Designing a nanobody against an ArsR/SmtB family transcription factor

A phenylalanine projects from a helix of this alphaproteobacterial ArsR/SmtB family transcription factor, with arginines, prolines and a short loop nearby. This patch is our binding site.

The target sequence: MLNEAEILTVLTALSQETRLRIVRTLVSAFPEGIPAGRLARSVGRSPPTLTFHLRVLEQAGLVQSRREAQSIIYTAMPERLTSLGTGLMEGCCGGRPEFCSPGEPERDIHTVASVRCGTEAGS

The starting nanobody: QVQLVESGGGLVQAGGSLTLSCVASGRISSDYIVGWFRQAPGKEREFVAAILLSGGDTNYADSVKGRFTISRDDAKNTVYLQMNSLKPEETAVYYCAAVDEDSDGTHWLDWEYWGQGTQVTVSS

Computed backbone of the complex, before any changes:
């Protein structure tokens, strides 16, 4: 679970056009990742510009890198994004999880609602 | 075209502080990243710190994080590197560099503009 300072760090890292593009591109290539040069071309930025933004994203835990031969491969960290969403949705939308997940209606709504938001007897 | 001029280098005792300045002239705008690199004798040039002029986001090398601070004064077109708690191994020529954040094709592998460098010597 992300604390408030960690949430602010992740939000700050995502609050920039180039960094948002990087994250979306790397999420779409998960889990294989993308070599740095190809990522620069895909995002439309020079390598130094890309490197600047990747360092901000790495410090926020949103991406990681690994060396393969002579290439650096960047990979998204989707668990960090999931943790952000969980942290922002603390309180389960007032016990109404359907308001927080309108895009995926599931027929077994009682199971999903009970697991995610715990329908406490306090209503 | 951008020209970068560093100043503020010199001799300082270990544990001391020094502030470097990089004055930019020419067509520099808020969409540039300005950074500092250093090169010790016999070693490769290494990244120290950088700032995105739009928004002020910063980056630091792990070895200097918490001791060095990069900042800017837009009215003077100047980027500063405040170096505290200096160590003898930080003796190097320090270079200012700049790259357009929107650059997408001309300089794939390196920063576009470089200053001439300023010598920092940290004695023990």
């Amino acid at each position: 679970m992300l604390n408030e300072a960690e949430i602010l760090t992740v939000l700050t890292a995502l609050s920039q056009e180039t960094r948002l593009r990087i994250v979306r591109t790397l999420v779409s290539a998960f889990p294989e990742g993308i070599p740095a040069g190809r990522l620069a071309r895909s995002v439309g930025r020079s390598p130094p510009t890309l490197t600047f933004h990747l360092r901000v994203l790495e410090q926020a835990g949103l991406v990681q890198s690994r060396r393969e031969a002579q290439s650096i491969i960047y990979t998204a960290m989707p668990e960090r994004l999931t943790s952000l969403g969980t942290g922002l949705m603390e309180g389960c939308c007032g016990g109404r999880p359907e308001f927080c997940s309108p895009g995926e209606p599931e027929r077994d709504i009682h199971t999903v609602a009970s697991v995610r938001c715990g329908t406490e007897a306090g209503s | 075209q951008v020209q970068l001029v560093e100043s503020g280098g010199g001799l300082v005792q270990a544990g001391g502080s020094l502030t470097l300045s990089c004055v930019a002239s020419g067509r520099i705008s808020s969409d540039y990243i300005v950074g500092w690199f250093r090169q010790a004798p016999g070693k490769e040039r290494e990244f120290v710190a950088a700032i995105l002029l739009s928004g002020g986001d910063t980056n630091y090398a792990d070895s200097v994080k918490g001791r060095f601070t990069i900042s800017r004064d837009d009215a003077k077109n100047t980027v500063y590197l405040q170096m505290n708690s200096l160590k003898p191994e930080e003796t190097a020529v320090y270079y200012c560099a700049a790259v357009d954040e929107d650059s997408d094709g001309t300089h794939w592998l390196d920063w576009e503009y470089w200053g001439q460098g300023t010598q920092v010597t940290v004695s023990s």

Numbering is sequential along each chain, not by an antibody scheme. All structures and all changes in binding here are computed, and none has been checked by experiment. Mutations are always in the binder, and each mutant is built on and compared with the incumbent, the best design so far.

Problem: In CDR3, Asp102 forms a salt bridge with target Arg45, and Trp111 rests on target Pro48. What does p.Asp102Ile+p.Trp111Tyr do?

Solution: Predicted affinity falls, and the mutant cannot be placed reliably. Losing the charge or shrinking the ring against the proline could each be responsible.

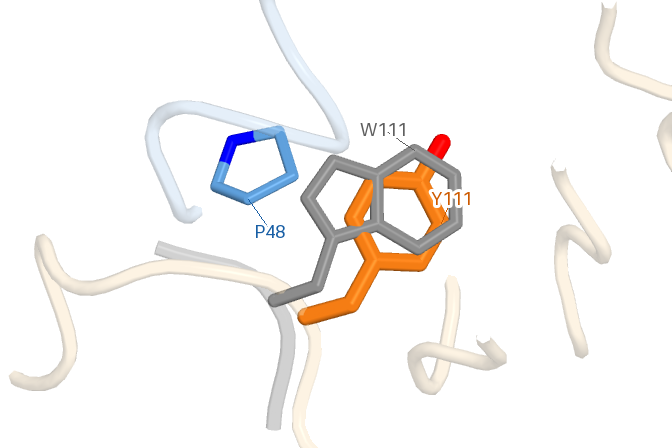
The p.Trp111Tyr mutation beside target Pro48, with the old side chain gray, the new one orange and target residues blue. Only one of the repeated predictions is pictured each time, with dashes for its possible hydrogen bonds; the discussion ignores those that don't recur across predictions.

Problem: Val99 in CDR3 also touches target Pro48. How does the slightly larger side chain of p.Val99Ile fare?

Solution: It is predicted to be harmful. No dependable pose emerges, so the contacts offer no explanation.

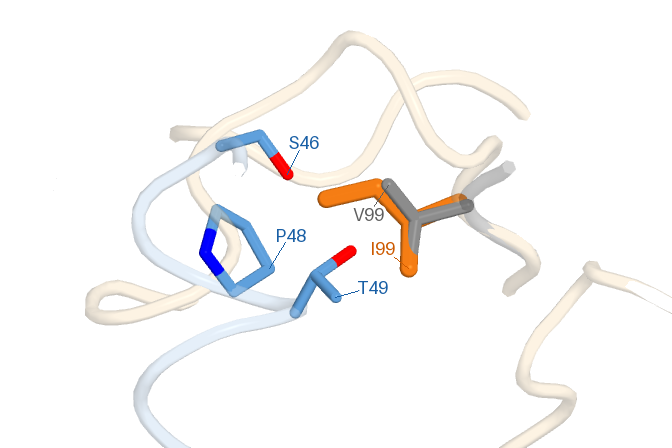
The p.Val99Ile mutation laid onto the incumbent's pose, with target Ser46, Pro48 and Thr49.

Problem: CDR3 residues Asp100 and Ser103 hydrogen-bond through their backbones to target Thr49 and Ser46, respectively. What follows from p.Asp100Glu+p.Ser103Asp?

Solution: Predicted affinity rises sharply, making this the incumbent. Both bonds survive, and Asp103 now nestles against Ser46. Binder Glu101 gains a backbone bond to target Thr49 and contact with target His53, while binder Asp102 loses its salt bridge and Trp108 leaves target Pro47. The loop may be seated better, though neither mutation can be credited alone.

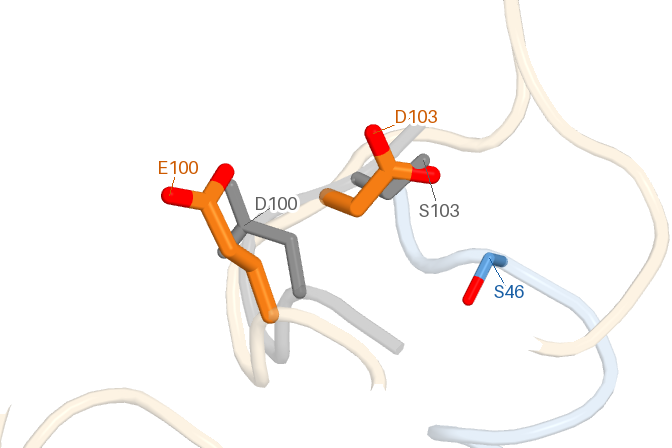
The p.Asp100Glu+p.Ser103Asp mutations, with target Ser46.

Problem: Asp57 in CDR2 pairs with target Arg19 and touches target Phe52, while Gly105 in CDR3 grazes target Ser46. What about p.Asp57Ser+p.Gly105Asp?

Solution: The pair is predicted to impair binding. Ser57 keeps the Phe52 contact but offers Arg19 only a neutral hydrogen bond, a plausible cost. Asp105 stays peripheral, and the binder's Glu101 backbone bond to Thr49 and Asp103 packing against Ser46 disappear.

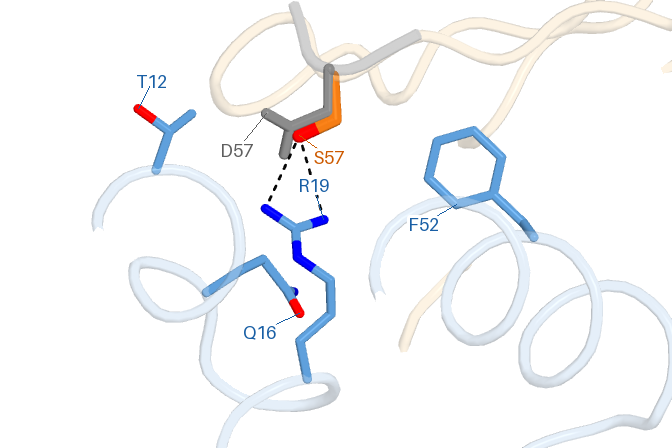
The p.Asp57Ser mutation among target Thr12, Gln16, Arg19 and Phe52.

Problem: What happens when p.Asp57Ser alone changes that partner of target Arg19 and Phe52?

Solution: It is predicted to destabilize the complex severely, and the pose becomes uncertain. This isolates position 57 and suggests that Arg19 needs a negative charge opposite it.

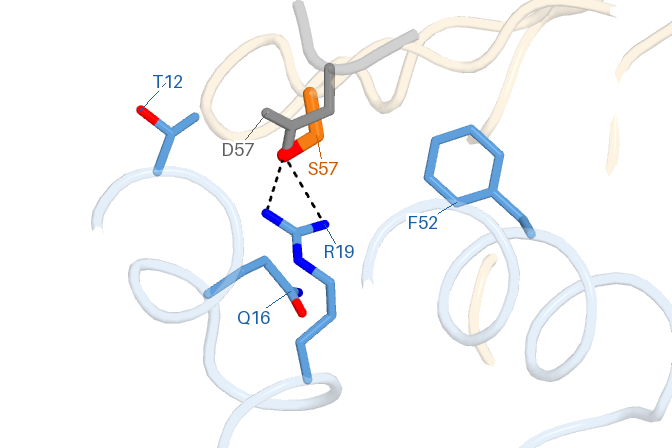
The lone p.Asp57Ser mutation, with target Arg19 and Phe52.

Problem: In the current incumbent, Val99 only skims target Ser46, Pro48 and Thr49. What does p.Val99Ile do in this setting?

Solution: It is predicted to be harmless, with no real gain, so valine stays. Ile99 reaches Pro48 more fully. Given its earlier result, tolerance of the extra carbon seems to depend on the surrounding loop.

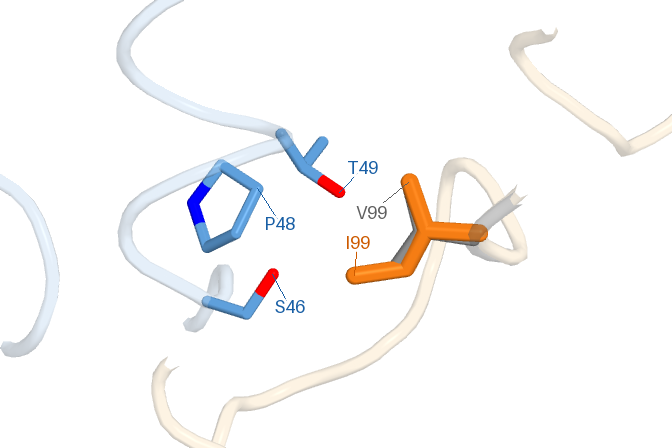
The p.Val99Ile mutation near target Ser46, Pro48 and Thr49.

Problem: Glu101 in CDR3 hydrogen-bonds to target Gln16, Thr18 and His53, forms a salt bridge with target Arg45, and makes backbone bonds to Arg45 and Thr49. Binder Leu109 leans on target Pro47. What is the effect of p.Glu101Asp+p.Leu109Asp?

Solution: Predicted affinity drops. Asp101 retains only the His53 bond and contact with Thr49, and Asp109 has no lasting partner. Aspartate is probably too short to span the polar network, although the second mutation clouds the comparison.

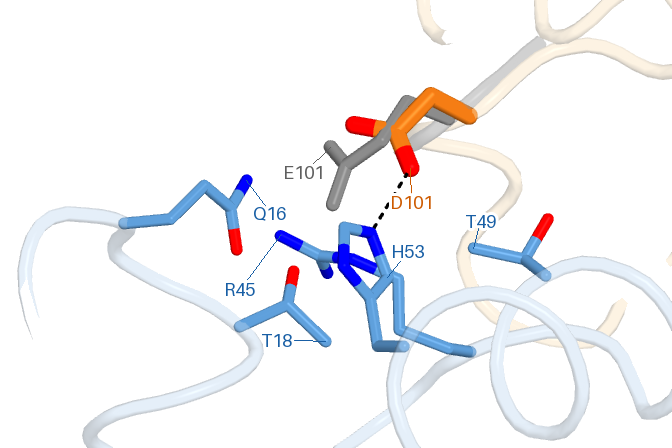
The p.Glu101Asp mutation among target Gln16, Thr18, Arg45, Thr49 and His53.

Problem: How does p.Glu101Tyr, placing an aromatic ring in that same network around target Arg45 and His53, turn out?

Solution: It is predicted to be very harmful, and no trustworthy pose is found. Tyrosine is bulky and uncharged, so both results at this position fit a need for glutamate's reach and charge together.

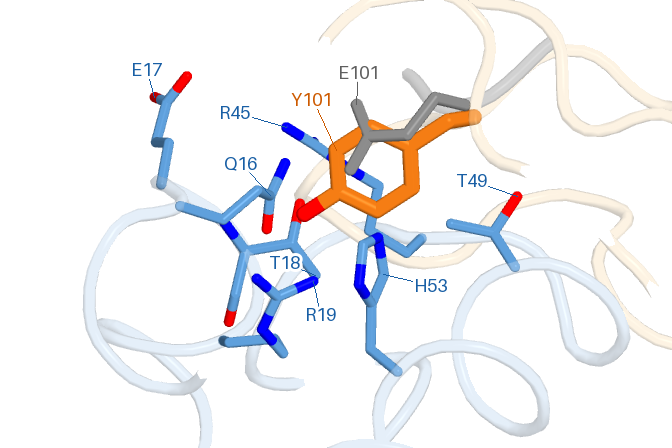
The p.Glu101Tyr mutation laid onto the incumbent's pose, near target Gln16, Thr18, Arg45 and His53.

Problem: In CDR2, Leu52 contacts target Gln16 and Phe52, and Asn59 contacts target Phe52 and Arg55. Binder Trp111 covers target Pro48. What comes of p.Leu52Phe+p.Asn59Gln+p.Trp111Tyr?

Solution: Predicted affinity falls steeply, leaving the binder's position unresolved. Larger side chains may crowd the target's phenylalanine, but the tryptophan replacement could also contribute.

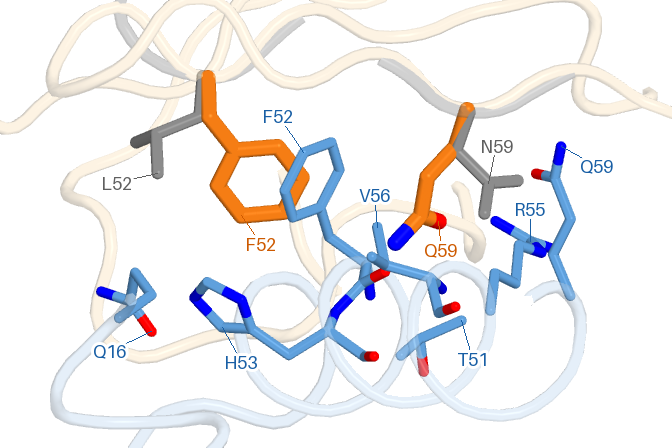
The p.Leu52Phe and p.Asn59Gln mutations laid onto the incumbent's pose, around target Gln16, Phe52 and Arg55.

Problem: Binder Asp57 pairs with target Arg19, and Leu109 lies against target Pro47. How does p.Asp57Ser+p.Leu109Thr compare?

Solution: This mutant is predicted to impair binding greatly. Ser57 again swaps the salt bridge for a hydrogen bond, and Thr109 just brushes target Pro47 and Pro48. The serine's earlier result is enough to account for the loss.

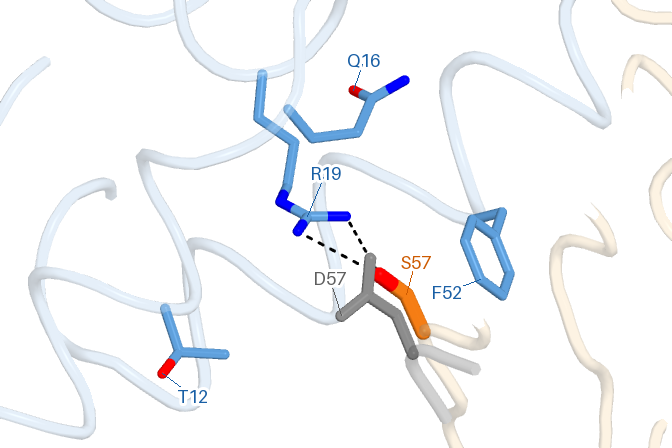
The p.Asp57Ser mutation facing target Gln16, Arg19 and Phe52.

Problem: Binder Asp103 holds target Ser46 by a backbone bond and packing. Val99 lies loosely near target Pro48, and Asp104 near target Gly44, Arg45 and Ser46. What does p.Val99Ile+p.Asp103Asn+p.Asp104Glu bring?

Solution: It is predicted to destabilize the complex markedly. Ile99 meets Pro48, but Asn103 loses its hold on Ser46 and Glu104 merely grazes Gly44. Since isoleucine alone is neutral in this background, the other mutations, or the combination, probably loosen the loop.

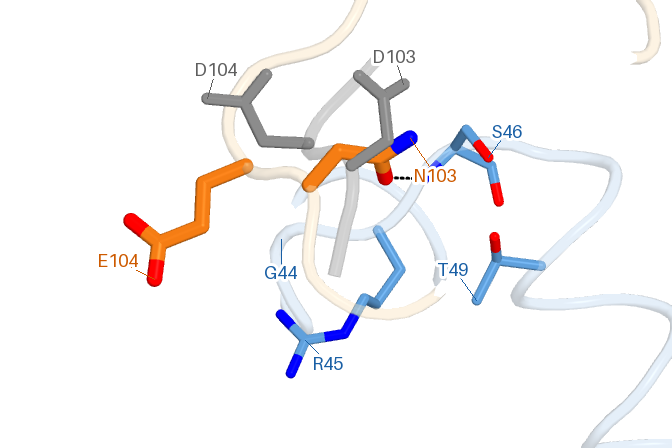
The p.Asp103Asn and p.Asp104Glu mutations beside target Gly44, Arg45, Ser46 and Thr49.

Problem: Binder Asn59 touches target Phe52 and Arg55, Asp103 holds target Ser46, and Leu109 meets target Pro47. What does p.Asn59Ala+p.Asp103Asn+p.Leu109Asp do?

Solution: It is predicted to improve binding and becomes the incumbent. Ala59 keeps both contacts, Asn103 touches Ser46 without the backbone bond, and Asp109 skims target Pro48. The backbones of binder Thr58 and Tyr60 now bond to target Gln59, while binder Asp57 shifts its packing from Phe52 to Arg19. The small alanine may let this strand approach the helix, though no mutant tests it alone.

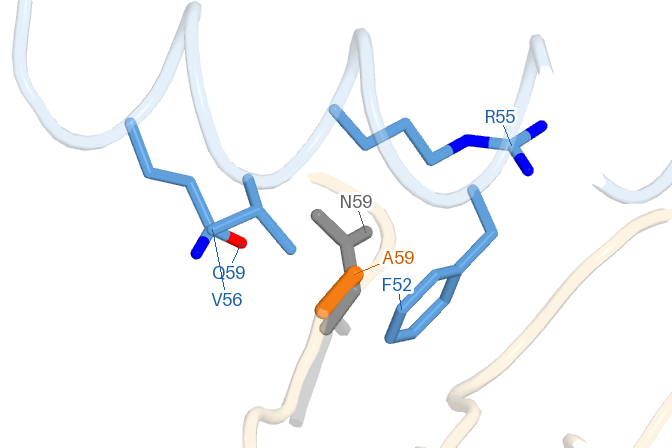
The p.Asn59Ala mutation, with target Phe52, Arg55, Val56 and Gln59.

Problem: Binder Leu52 sits against target Gln16 and Phe52. What results from p.Leu52Tyr?

Solution: Predicted affinity plunges, and the nanobody adopts a different pose. Tyr52 bonds to the backbone of target Gly37, Arg41 and Arg45 and lies along Arg41. The ring probably does not fit the original site, and new hydrogen bonds elsewhere do not compensate.

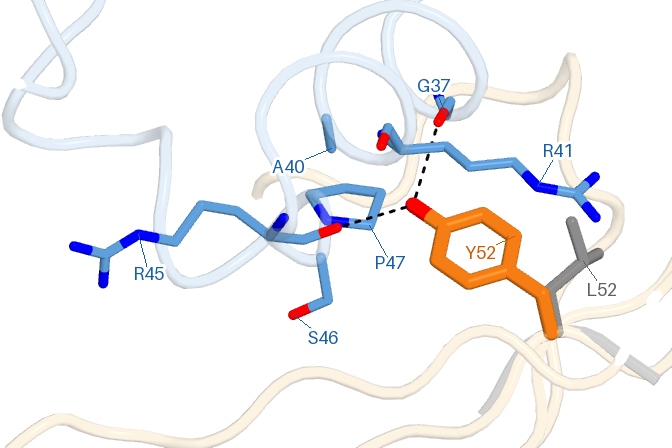
The p.Leu52Tyr mutation, with the old binder laid onto the new pose, near target Gly37, Arg41 and Arg45.

Problem: Gly105 in CDR3 now has no persistent target contact. What does p.Gly105Asp do on its own?

Solution: It is predicted to be helpful and is carried forward. Asp105 only brushes target Ser46 and Pro47, but binder Thr106 settles against target Ala40, Arg41 and Gly44, while Glu101 lets go of target Thr49. Replacing a flexible glycine may favor this loop shape, and a negative charge suits the arginine-rich surroundings. Its earlier pairing with p.Asp57Ser may have masked a benefit, though the background also differed.

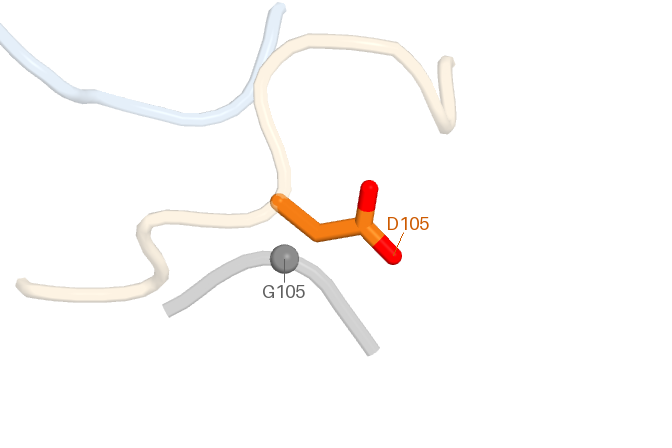
The p.Gly105Asp mutation, with no target residue close enough to be drawn.

Problem: Binder Leu52 still contacts target Phe52. How does the smaller side chain of p.Leu52Val fare?

Solution: It is predicted to impair binding. Val52 still touches Phe52, but binder Ile33 leaves target Thr49. Binder Glu101 loses its bond to target Thr18 and its backbone bond to Arg45, gaining one to His53. Leucine's size may help keep neighboring loops in place, with valine too short and aromatics too large.

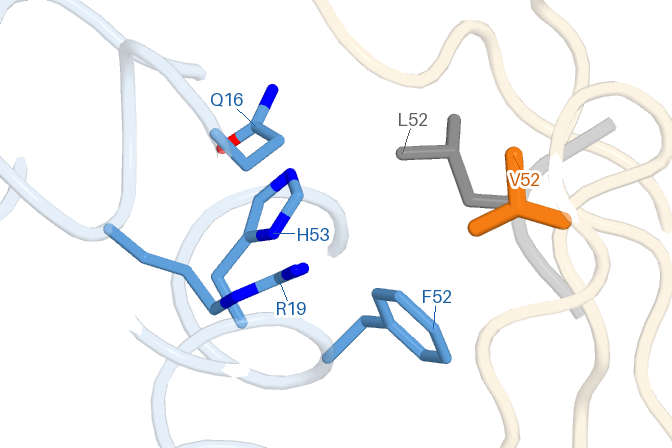
The p.Leu52Val mutation among target Gln16, Arg19, Phe52 and His53.

The best design overall carries p.Asn59Ala+p.Asp100Glu+p.Ser103Asn+p.Gly105Asp+p.Leu109Asp. Its predicted affinity is far above the start's, and its interface is modelled with confidence.

Its sequence: QVQLVESGGGLVQAGGSLTLSCVASGRISSDYIVGWFRQAPGKEREFVAAILLSGGDTAYADSVKGRFTISRDDAKNTVYLQMNSLKPEETAVYYCAAVEEDNDDTHWDDWEYWGQGTQVTVSS

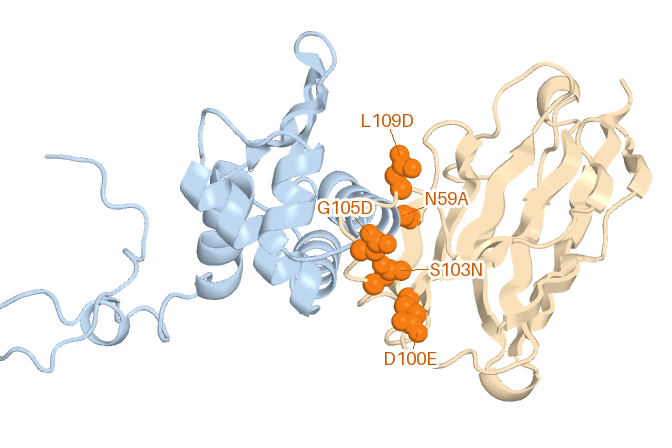
The final complex, with the target pale blue, the binder pale orange and side chains that differ from the start as orange spheres.

The predictions favor a binder that surrounds target Phe52 with small to medium aliphatic side chains: Ile33, Ala50, Leu52 and Ala59. They also favor well-placed acids, with Asp57 facing target Arg19 and Glu101 reaching target Gln16, Thr18, Arg45 and His53.

Around this core, binder Val99 and Trp111 cover target Pro48, and Phe47 meets target Arg55. Backbone bonds tie binder Thr58 and Tyr60 to target Gln59, Glu100 to target Thr49 and, in the final model, Asn103 to target Ser46. Aspartate at binder position 105 is favored, apparently through loop shape, while position 109 need not be hydrophobic.

The predictions argue against removing the charge at binder position 57, shortening or replacing Glu101, and making Leu52 either smaller or aromatic. Tyrosine at 111 is also suspect, although it is never tested alone.